Biochemist: A phenylalanine sits on a strand of the target, with the binder's helix and first strand both against it. The target is 10414_t:CDS:1 from Diversisporales, possibly just one domain of it, and the partner is a 68-residue minibinder.

The target sequence is MEKSMASYIPHFIIPDCDHILFEKTALANPHSFYRMNLIQGRLEIMPLTVFGEPDEAESNIIADIVIWCRANRNLVGHHGGSQGAYRLRDGNILGPNASVVLRTRWDALSISDQQKFPRVAPNFVVELRSTGNSPQDVHRKMLLWINAGIC

The starting binder is MRKLRFALARALDLLARGFSAILNSDDDGEFLVVALDPDDPGRPADLEVVRNDDGSISFRLVRPRRRR

Predicted structure:
């Protein structure tokens, strides 16, 4: 009986990871070709395998978001790109491709809660599917954001 | 790419109006915008997903139906 190839996407799952270990791992690998998420106590590491055109798409999205943020300074508290992540109320740490946190949410945080991995759910996130992700991964990530209180 | 920037502009307009939003894309050029109503923060707004003839997906916010 032949195994299905439907979910043949290599990534690493490391169990029993808390936010302290996640932060240490992220700080130790600042220039890695990996994206990292902490999901239900598991560190998920996905290799970045794309070059060129997907990178340009991300750059264009970031530019459009920054232009919008500058035109709407009174609304915006924080915006971020793909190197950032958010520490969420359910204990997850999620890194979107791009994000916006509105001022009402951002200014309610203490200074310590704004630092490292801000302890807030963004109001807006962009998730771009990379070559290493399945459609099921995209749907799963969307549900994680919704359950984390993005609204 | 023009479709993505258009979807992004609409999502940012919704954000300015007080909605939260998620913009997803995939490697087939499909884009999904989920708009989240602040008056019902535990429930996504109703969505109409339109698959275009060229394989792309358009996303349109529909008003929530009355349901109990």
């Amino acid at each position: 009986m032949e195994k299905s190839m439907a979910s043949y996407i290599p990534h690493f799952i490391i169990p029993d990871c808390d936010h302290i270990l996640f932060e240490k791992t992220a700080l130790a690998n600042p220039h890695s070709f990996y994206r990292m998420n902490l999901i239900q106590g598991r560190l998920e590491i996905m290799p970045l395998t794309v070059f060129g055109e997907p990178d340009e798409a991300e750059s264009n999205i970031i530019a459009d978001i920054v232009i919008w943020c500058r035109a709407n300074r009174n609304l915006v508290g924080h915006h971020g790109g793909s190197q950032g992540a958010y520490r969420l109320r359910d204990g997850n740490i999620l890194g979107p491709n791009a994000s916006v946190v509105l001022r009402t949410r951002w200014d309610a945080l203490s200074i310590s809660d704004q630092q490292k991995f801000p302890r807030v759910a963004p109001n807006f996130v962009v998730e771009l599917r990379s070559t290493g992700n399945s459609p099921q991964d995209v749907h799963r990530k969307m549900l994680l954001w919704i359950n984390a209180g993005i609204c | 790419m023009r479709k993505l920037r258009f979807a992004l502009a609409r999502a940012l307009d919704l954000l300015a109006r007080g909605f939260s939003a998620i913009l997803n894309s995939d490697d087939d050029g499909e884009f999904l915008v989920v708009a989240l109503d602040p008056d019902d923060p535990g429930r996504p707004a109703d969505l109409e997903v339109v698959r275009n003839d060229d394989g792309s997906i358009s996303f349109r916010l529909v008003r929530p139906r009355r349901r109990r």

How do they fit together?

Structural biologist: Every structure and outcome here is a computer prediction, with binding judged by a model's score for the interface. The binder's first strand pairs with the target's backbone from Asn123 to Glu127. Its helix covers the target's Phe124, Ile61 and Trp68, while its sheet meets the target's Met142 and Ile146.

Biochemist: The first trial takes the binder's Ala21 to Val, in the pairing strand. What happens?

Structural biologist: It is predicted to bind far better and becomes the baseline. Like alanine, valine makes backbone hydrogen bonds with the target's Asn123 and Val125 and touches Phe124. Its branched side chain favors strand geometry and offers the ring more nonpolar surface, which may explain the gain.

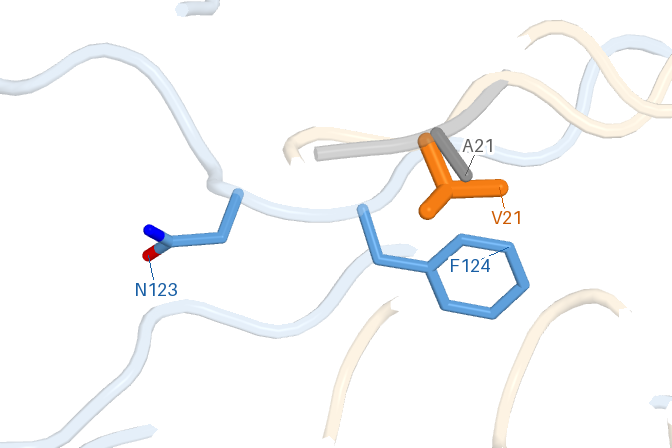
Ala21 to Val beside the target's Asn123 and Phe124, with the old side chain gray, the new one orange and target residues blue. These views use one predicted model apiece and draw its polar contacts as dashes; the text counts only contacts that most of the models share.

Biochemist: What about Arg67 to Leu, in the binder's tail?

Structural biologist: The mutation is predicted to be harmless but no help, so the baseline stays. Neither residue has a steady contact with the target.

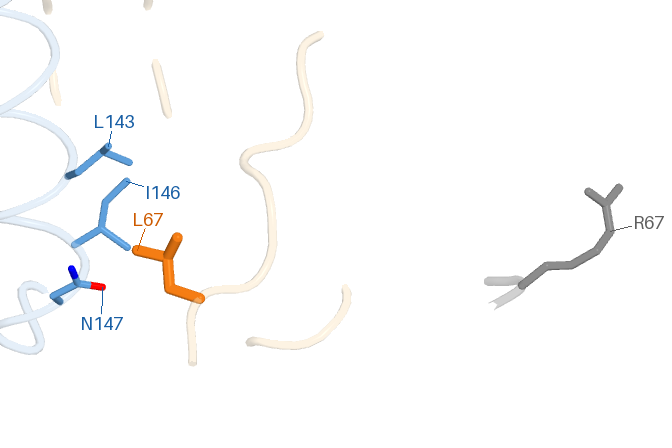
Arg67 to Leu near the target's Leu143, Ile146 and Asn147, with the old binder overlaid on the new pose.

Biochemist: And Leu12 to Ile in the helix, together with Ile22 to Arg in the first strand?

Structural biologist: The pair is expected to hurt badly, and no reliable complex emerges. Leu12 normally rests against the target's Trp68 and Phe124, and Ile22 against its Val125, Met142 and Ile146. Isoleucine suits a helix less well, and arginine brings charge to a greasy patch. Either could be responsible.

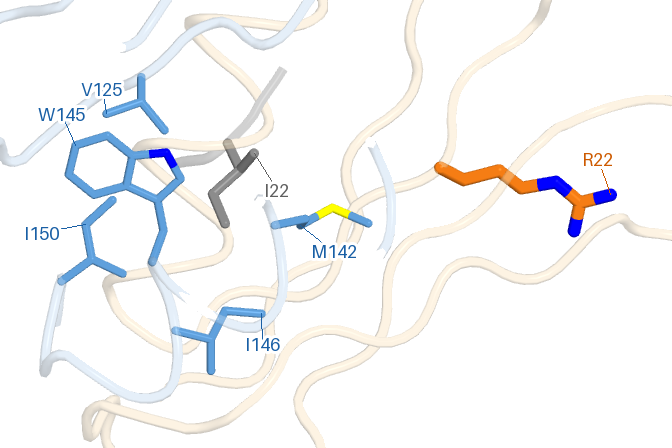
Ile22 to Arg, overlaid on the earlier pose, with the target's Val125, Met142, Trp145, Ile146 and Ile150.

Biochemist: How does Ser20 to Ile fare, in the same strand?

Structural biologist: It is about level with the baseline by the score and is not kept. Serine hydrogen-bonds to the target's Arg105 and the backbone of Ile150, whereas isoleucine just leans on Asn123. Those serine bonds seem dispensable, or the new packing offsets their loss.

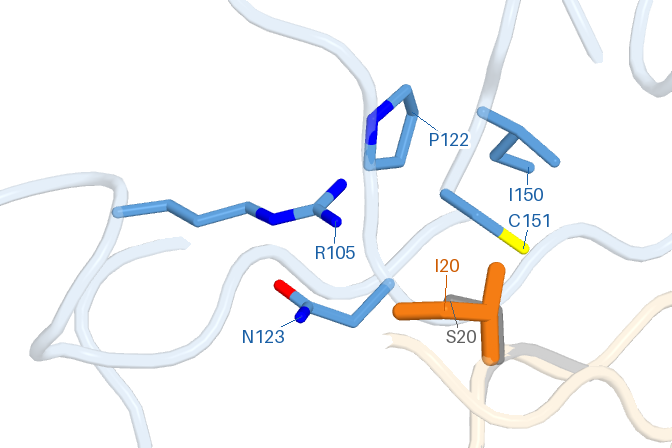
Ser20 to Ile among the target's Arg105, Asn123, Ile150 and Cys151.

Biochemist: Further along that strand, Leu23 to Met?

Structural biologist: Predicted binding is essentially unchanged, and leucine stays. Methionine keeps the backbone bonds to the target's Val125 and Glu127 and the contact with Val126, but loses Phe124. A flexible nonpolar chain of similar size apparently serves about as well.

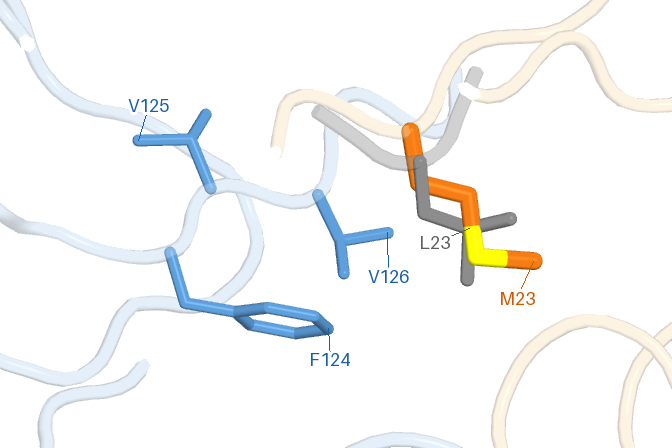
Leu23 to Met beside the target's Phe124, Val125 and Val126.

Biochemist: What does Leu15 to Lys do, in the helix?

Structural biologist: It is predicted to destabilize the complex severely, leaving no trustworthy pose. Leu15 nestles among the target's Trp68, Val100, Leu102, Asn123 and Phe124. Burying a charge in that largely hydrophobic pocket would mean stripping away its water with little in return.

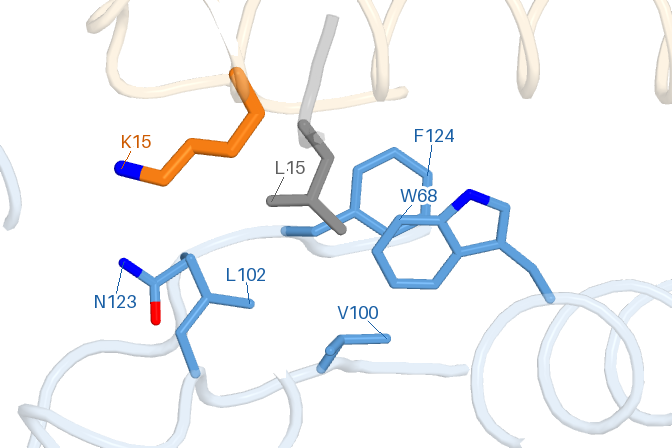
Leu15 to Lys at the target's Trp68, Val100, Leu102, Asn123 and Phe124.

Biochemist: And Leu23 to Trp?

Structural biologist: That is inferior by the score. Tryptophan keeps leucine's contacts and also reaches the target's Ile61, while the binder's neighboring Ile22 shifts from Val125 toward Trp145 and Ile150. The bulky ring may disturb how the strand sits, so touching more of the target need not help.

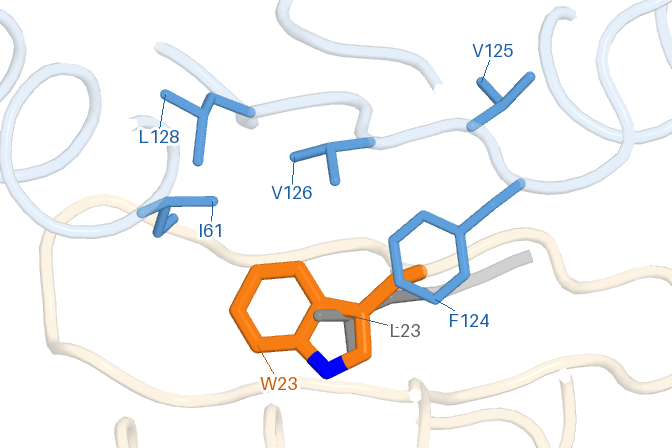
Leu23 to Trp with the target's Ile61, Phe124, Val126 and Leu128.

Biochemist: What comes of Ser20 to Asp?

Structural biologist: This is predicted to stabilize the complex, and it joins Val21 in the baseline. Aspartate gives up serine's contacts with the target's Ile150 and Cys151, but forms a salt bridge with Arg105 and a hydrogen bond with Asn123. Since isoleucine made no difference here, the gain plausibly comes from matching the arginine's charge.

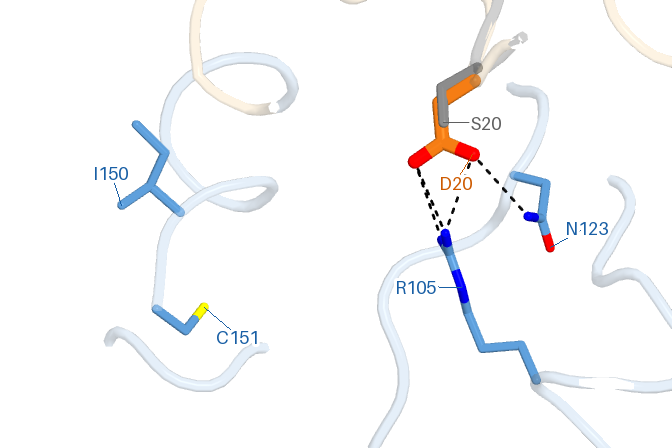
Ser20 to Asp with the target's Arg105, Asn123, Ile150 and Cys151.

Biochemist: With Asp20 in place, what about Val21 to Ala?

Structural biologist: The reversal is predicted to be very harmful, with no dependable pose. Alanine could make the same backbone bonds to the target's Asn123 and Val125, as it does in the starting design. That again points to valine's side chain, through its shape against Phe124 or its preference for strands.

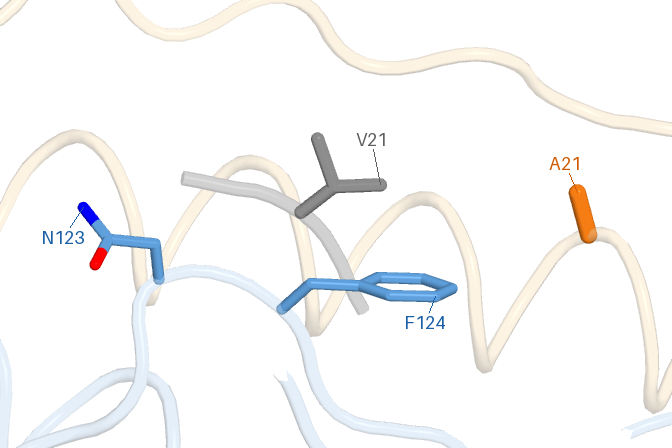
Val21 to Ala, overlaid on the earlier pose, beside the target's Asn123 and Phe124.

Biochemist: Back in the helix, Leu15 to Ala?

Structural biologist: The variant is predicted to bind far worse. Alanine only grazes the target's Leu102, Asn123 and Phe124 and no longer reaches Trp68 or Val100. The binder's Asp20 also loses its hold on Asn123. Being nonpolar seems insufficient when the side chain leaves the pocket mostly empty.

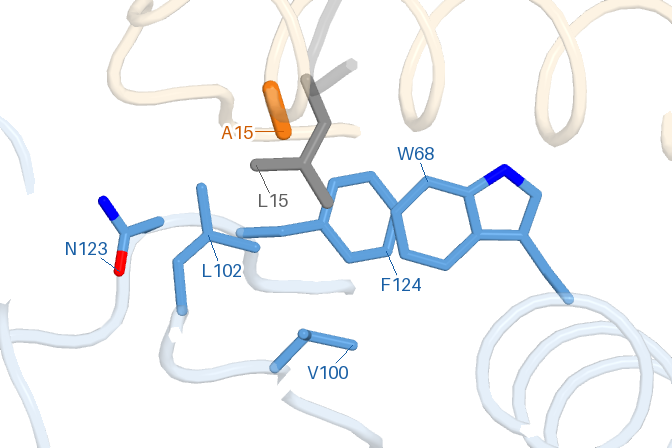
Leu15 to Ala at the target's Trp68, Val100, Leu102, Asn123 and Phe124.

Biochemist: How about Asn24 to Ala in the first strand, with Leu36 to Ile in the second?

Structural biologist: Together they are expected to help, and both enter the baseline. Position 24 still touches the target's Met142, and position 36 its Ile146. Alanine removes a polar group beside methionine, and isoleucine favors a strand, but the contacts don't explain the gain, and neither mutation can be credited alone.

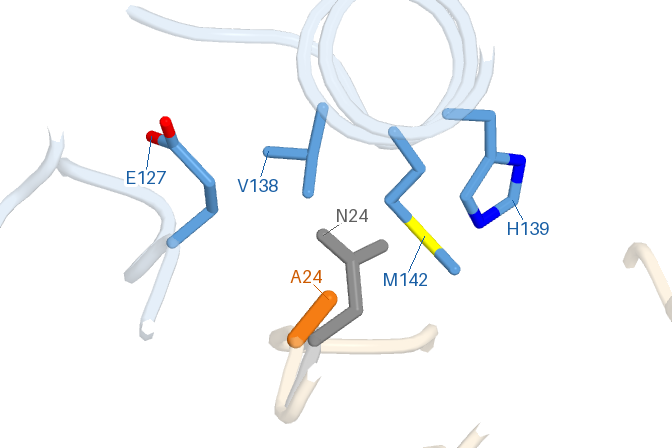
Asn24 to Ala near the target's Glu127, Val138, His139 and Met142.

Biochemist: Asp46 to Gln, in the binder's third strand?

Structural biologist: It is predicted to be neutral and is left out. Neither side chain steadily engages the target, which probably explains why removing the charge matters so little.

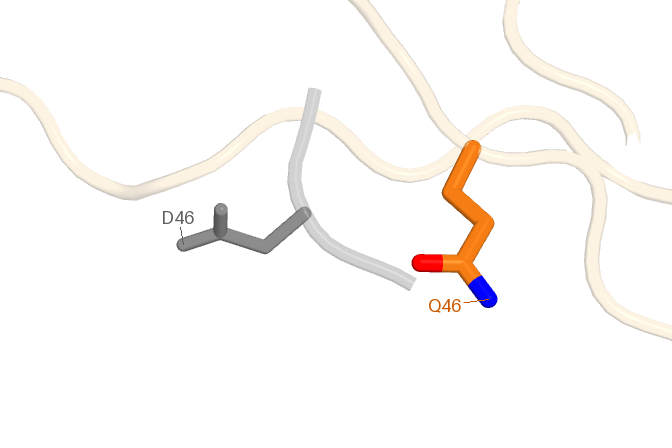
Asp46 to Gln, with the old binder overlaid on the new pose and no target residue close enough to draw.

Biochemist: What happens with Leu15 to Tyr?

Structural biologist: By the score it is far inferior. Tyrosine touches the same pocket residues as leucine, but elsewhere the binder's Leu8 loses the target's Ile65, Ile22 loses Val125, and Leu23 loses Phe124. I infer that the larger ring fits only by loosening the surrounding interface.

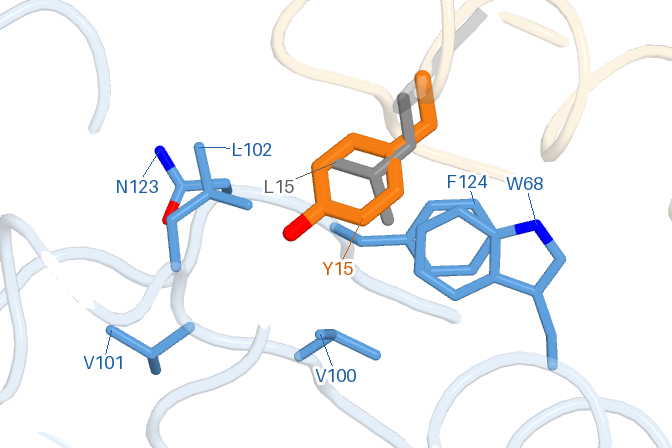
Leu15 to Tyr among the target's Trp68, Val100, Leu102, Asn123 and Phe124.

Biochemist: And Arg67 to Leu on the present baseline?

Structural biologist: Again it is expected neither to help nor to hurt, so arginine remains. This tail position still has no lasting contact with the target.

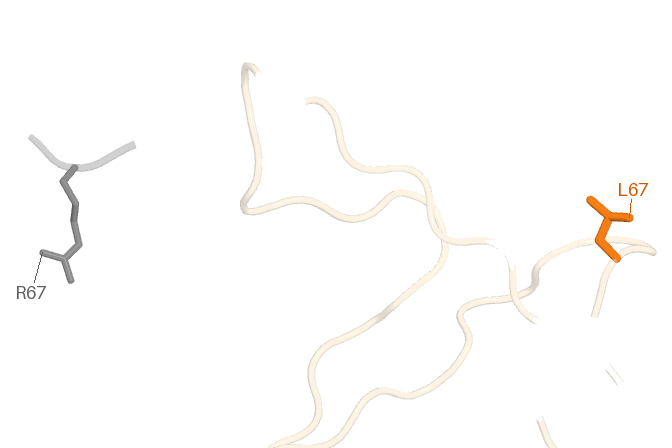
Arg67 to Leu, with the old binder overlaid on the new pose and no target residue within drawing range.

Biochemist: Ile57 to Val, in the binder's fourth strand?

Structural biologist: Predicted binding stays about the same, as does the baseline. Both residues suit a strand, and neither holds on to the target.

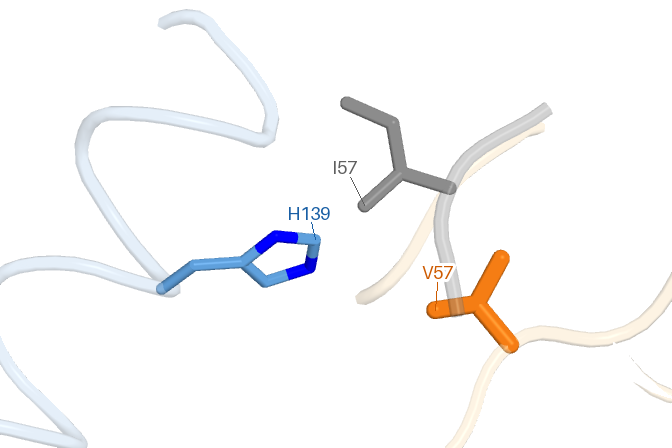
Ile57 to Val near the target's His139, with the old binder overlaid on the new pose.

Biochemist: What about Leu8 to Val with Leu15 to His, both in the helix?

Structural biologist: The combination is predicted to be very harmful, and no convincing pose remains. Leu8 normally spans the target's Ile61, Asp64, Ile65 and Phe124. Valine is shorter and less suited to a helix, while histidine brings a polar ring to the pocket by Trp68. Their separate effects are unknown.

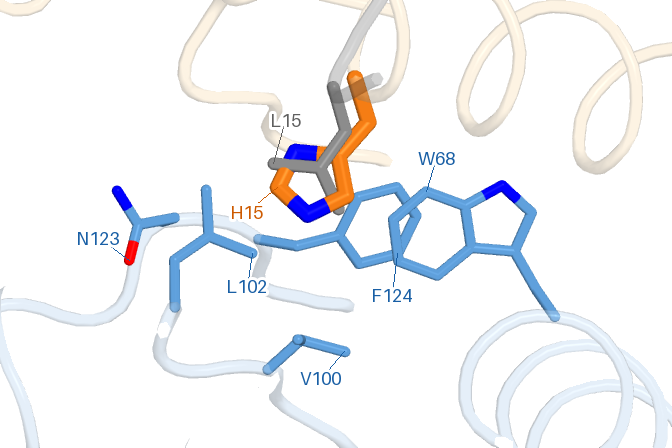
Leu15 to His at the target's Trp68, Val100, Leu102, Asn123 and Phe124.

Biochemist: And Ile22 to Asp, in the pairing strand?

Structural biologist: That is expected to hurt. Aspartate keeps the target's Met142 but loses Val125 and Ile146, and the binder's Ser25 loses contact with Leu128 and Arg129. A short, charged side chain seems a poor match for this nonpolar patch.

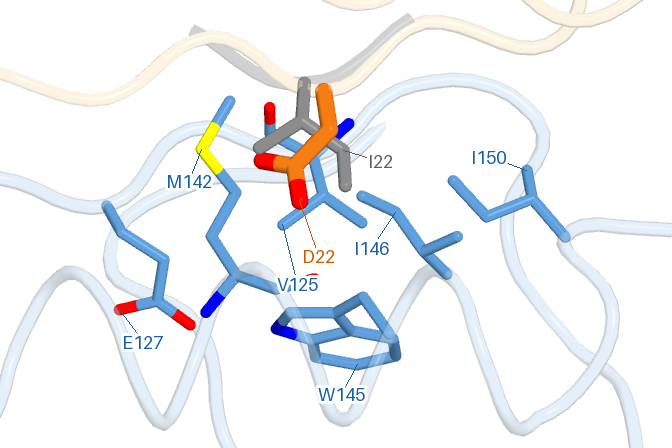
Ile22 to Asp with the target's Val125, Glu127, Met142, Trp145 and Ile146.

Biochemist: How does Leu15 to Tyr do alongside Asp20 to Tyr?

Structural biologist: This variant is predicted to bind much worse. Tyr15 adds a hydrogen bond to the backbone of the target's Val100. Tyr20 spreads over Leu102, Arg105, Asn123, Ile150 and Cys151, but the salt bridge is gone. Tyr15 alone already carries a large predicted penalty, so we can say only that Tyr20 fails to rescue it.

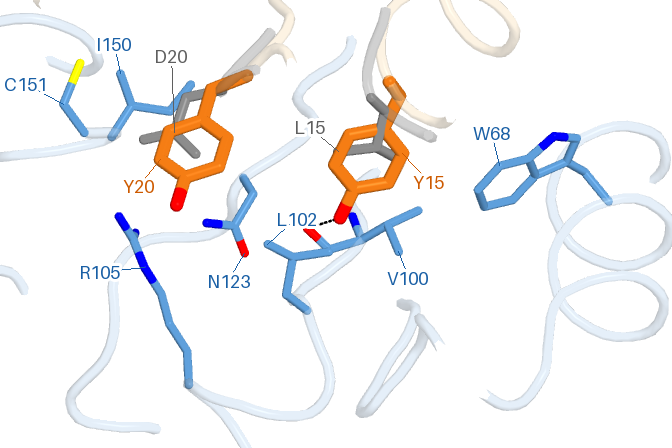
Leu15 to Tyr and Asp20 to Tyr with the target's Trp68, Val100, Leu102, Arg105 and Asn123.

Biochemist: And Leu8 to Arg with Leu15 to Trp?

Structural biologist: They are predicted to destabilize the complex greatly, and no credible pose is found. Arginine puts charge by the target's Ile61, Ile65 and Phe124, although Asp64 is nearby. Tryptophan may crowd the pocket, as tyrosine seems to. The blame cannot be divided between them.

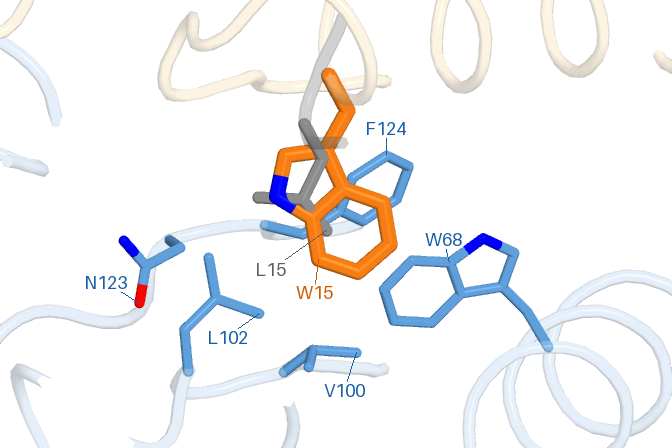
Leu15 to Trp at the target's Trp68, Val100, Leu102, Asn123 and Phe124.

Biochemist: Which design comes out best overall?

Structural biologist: The one carrying Ser20 to Asp, Ala21 to Val, Asn24 to Ala and Leu36 to Ile. It is predicted to bind far better than the start, with a confidently modelled interface.

Its sequence is MRKLRFALARALDLLARGFDVILASDDDGEFLVVAIDPDDPGRPADLEVVRNDDGSISFRLVRPRRRR

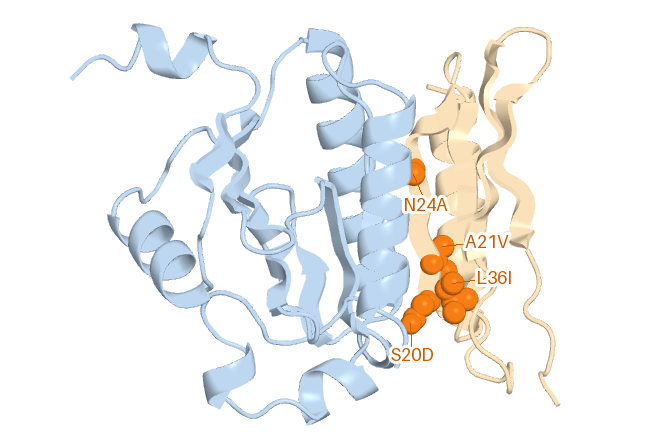
The final complex, with the target pale blue, the binder pale orange and side chains that differ from the start as orange spheres.

Biochemist: So what does this target want from a binder?

Structural biologist: The predictions favor a strand paired with the target's Asn123 to Glu127, beside a helix whose Leu8, Leu12 and Leu15 cover the hydrophobic surface around the target's Phe124. Leucine is clearly preferred at binder position 15, where smaller, charged and aromatic replacements all fare far worse. Along the binder's strand, they favor aspartate at 20 facing the target's Arg105, valine at 21, nonpolar isoleucine at 22, and leucine or methionine at 23. Ala24 and Ile36 are supported only as a pair, and the substitutions at 46, 57 and 67 offer nothing. They argue against alanine at 21, tryptophan at 23, and charge on the nonpolar surfaces met by 15 and 22.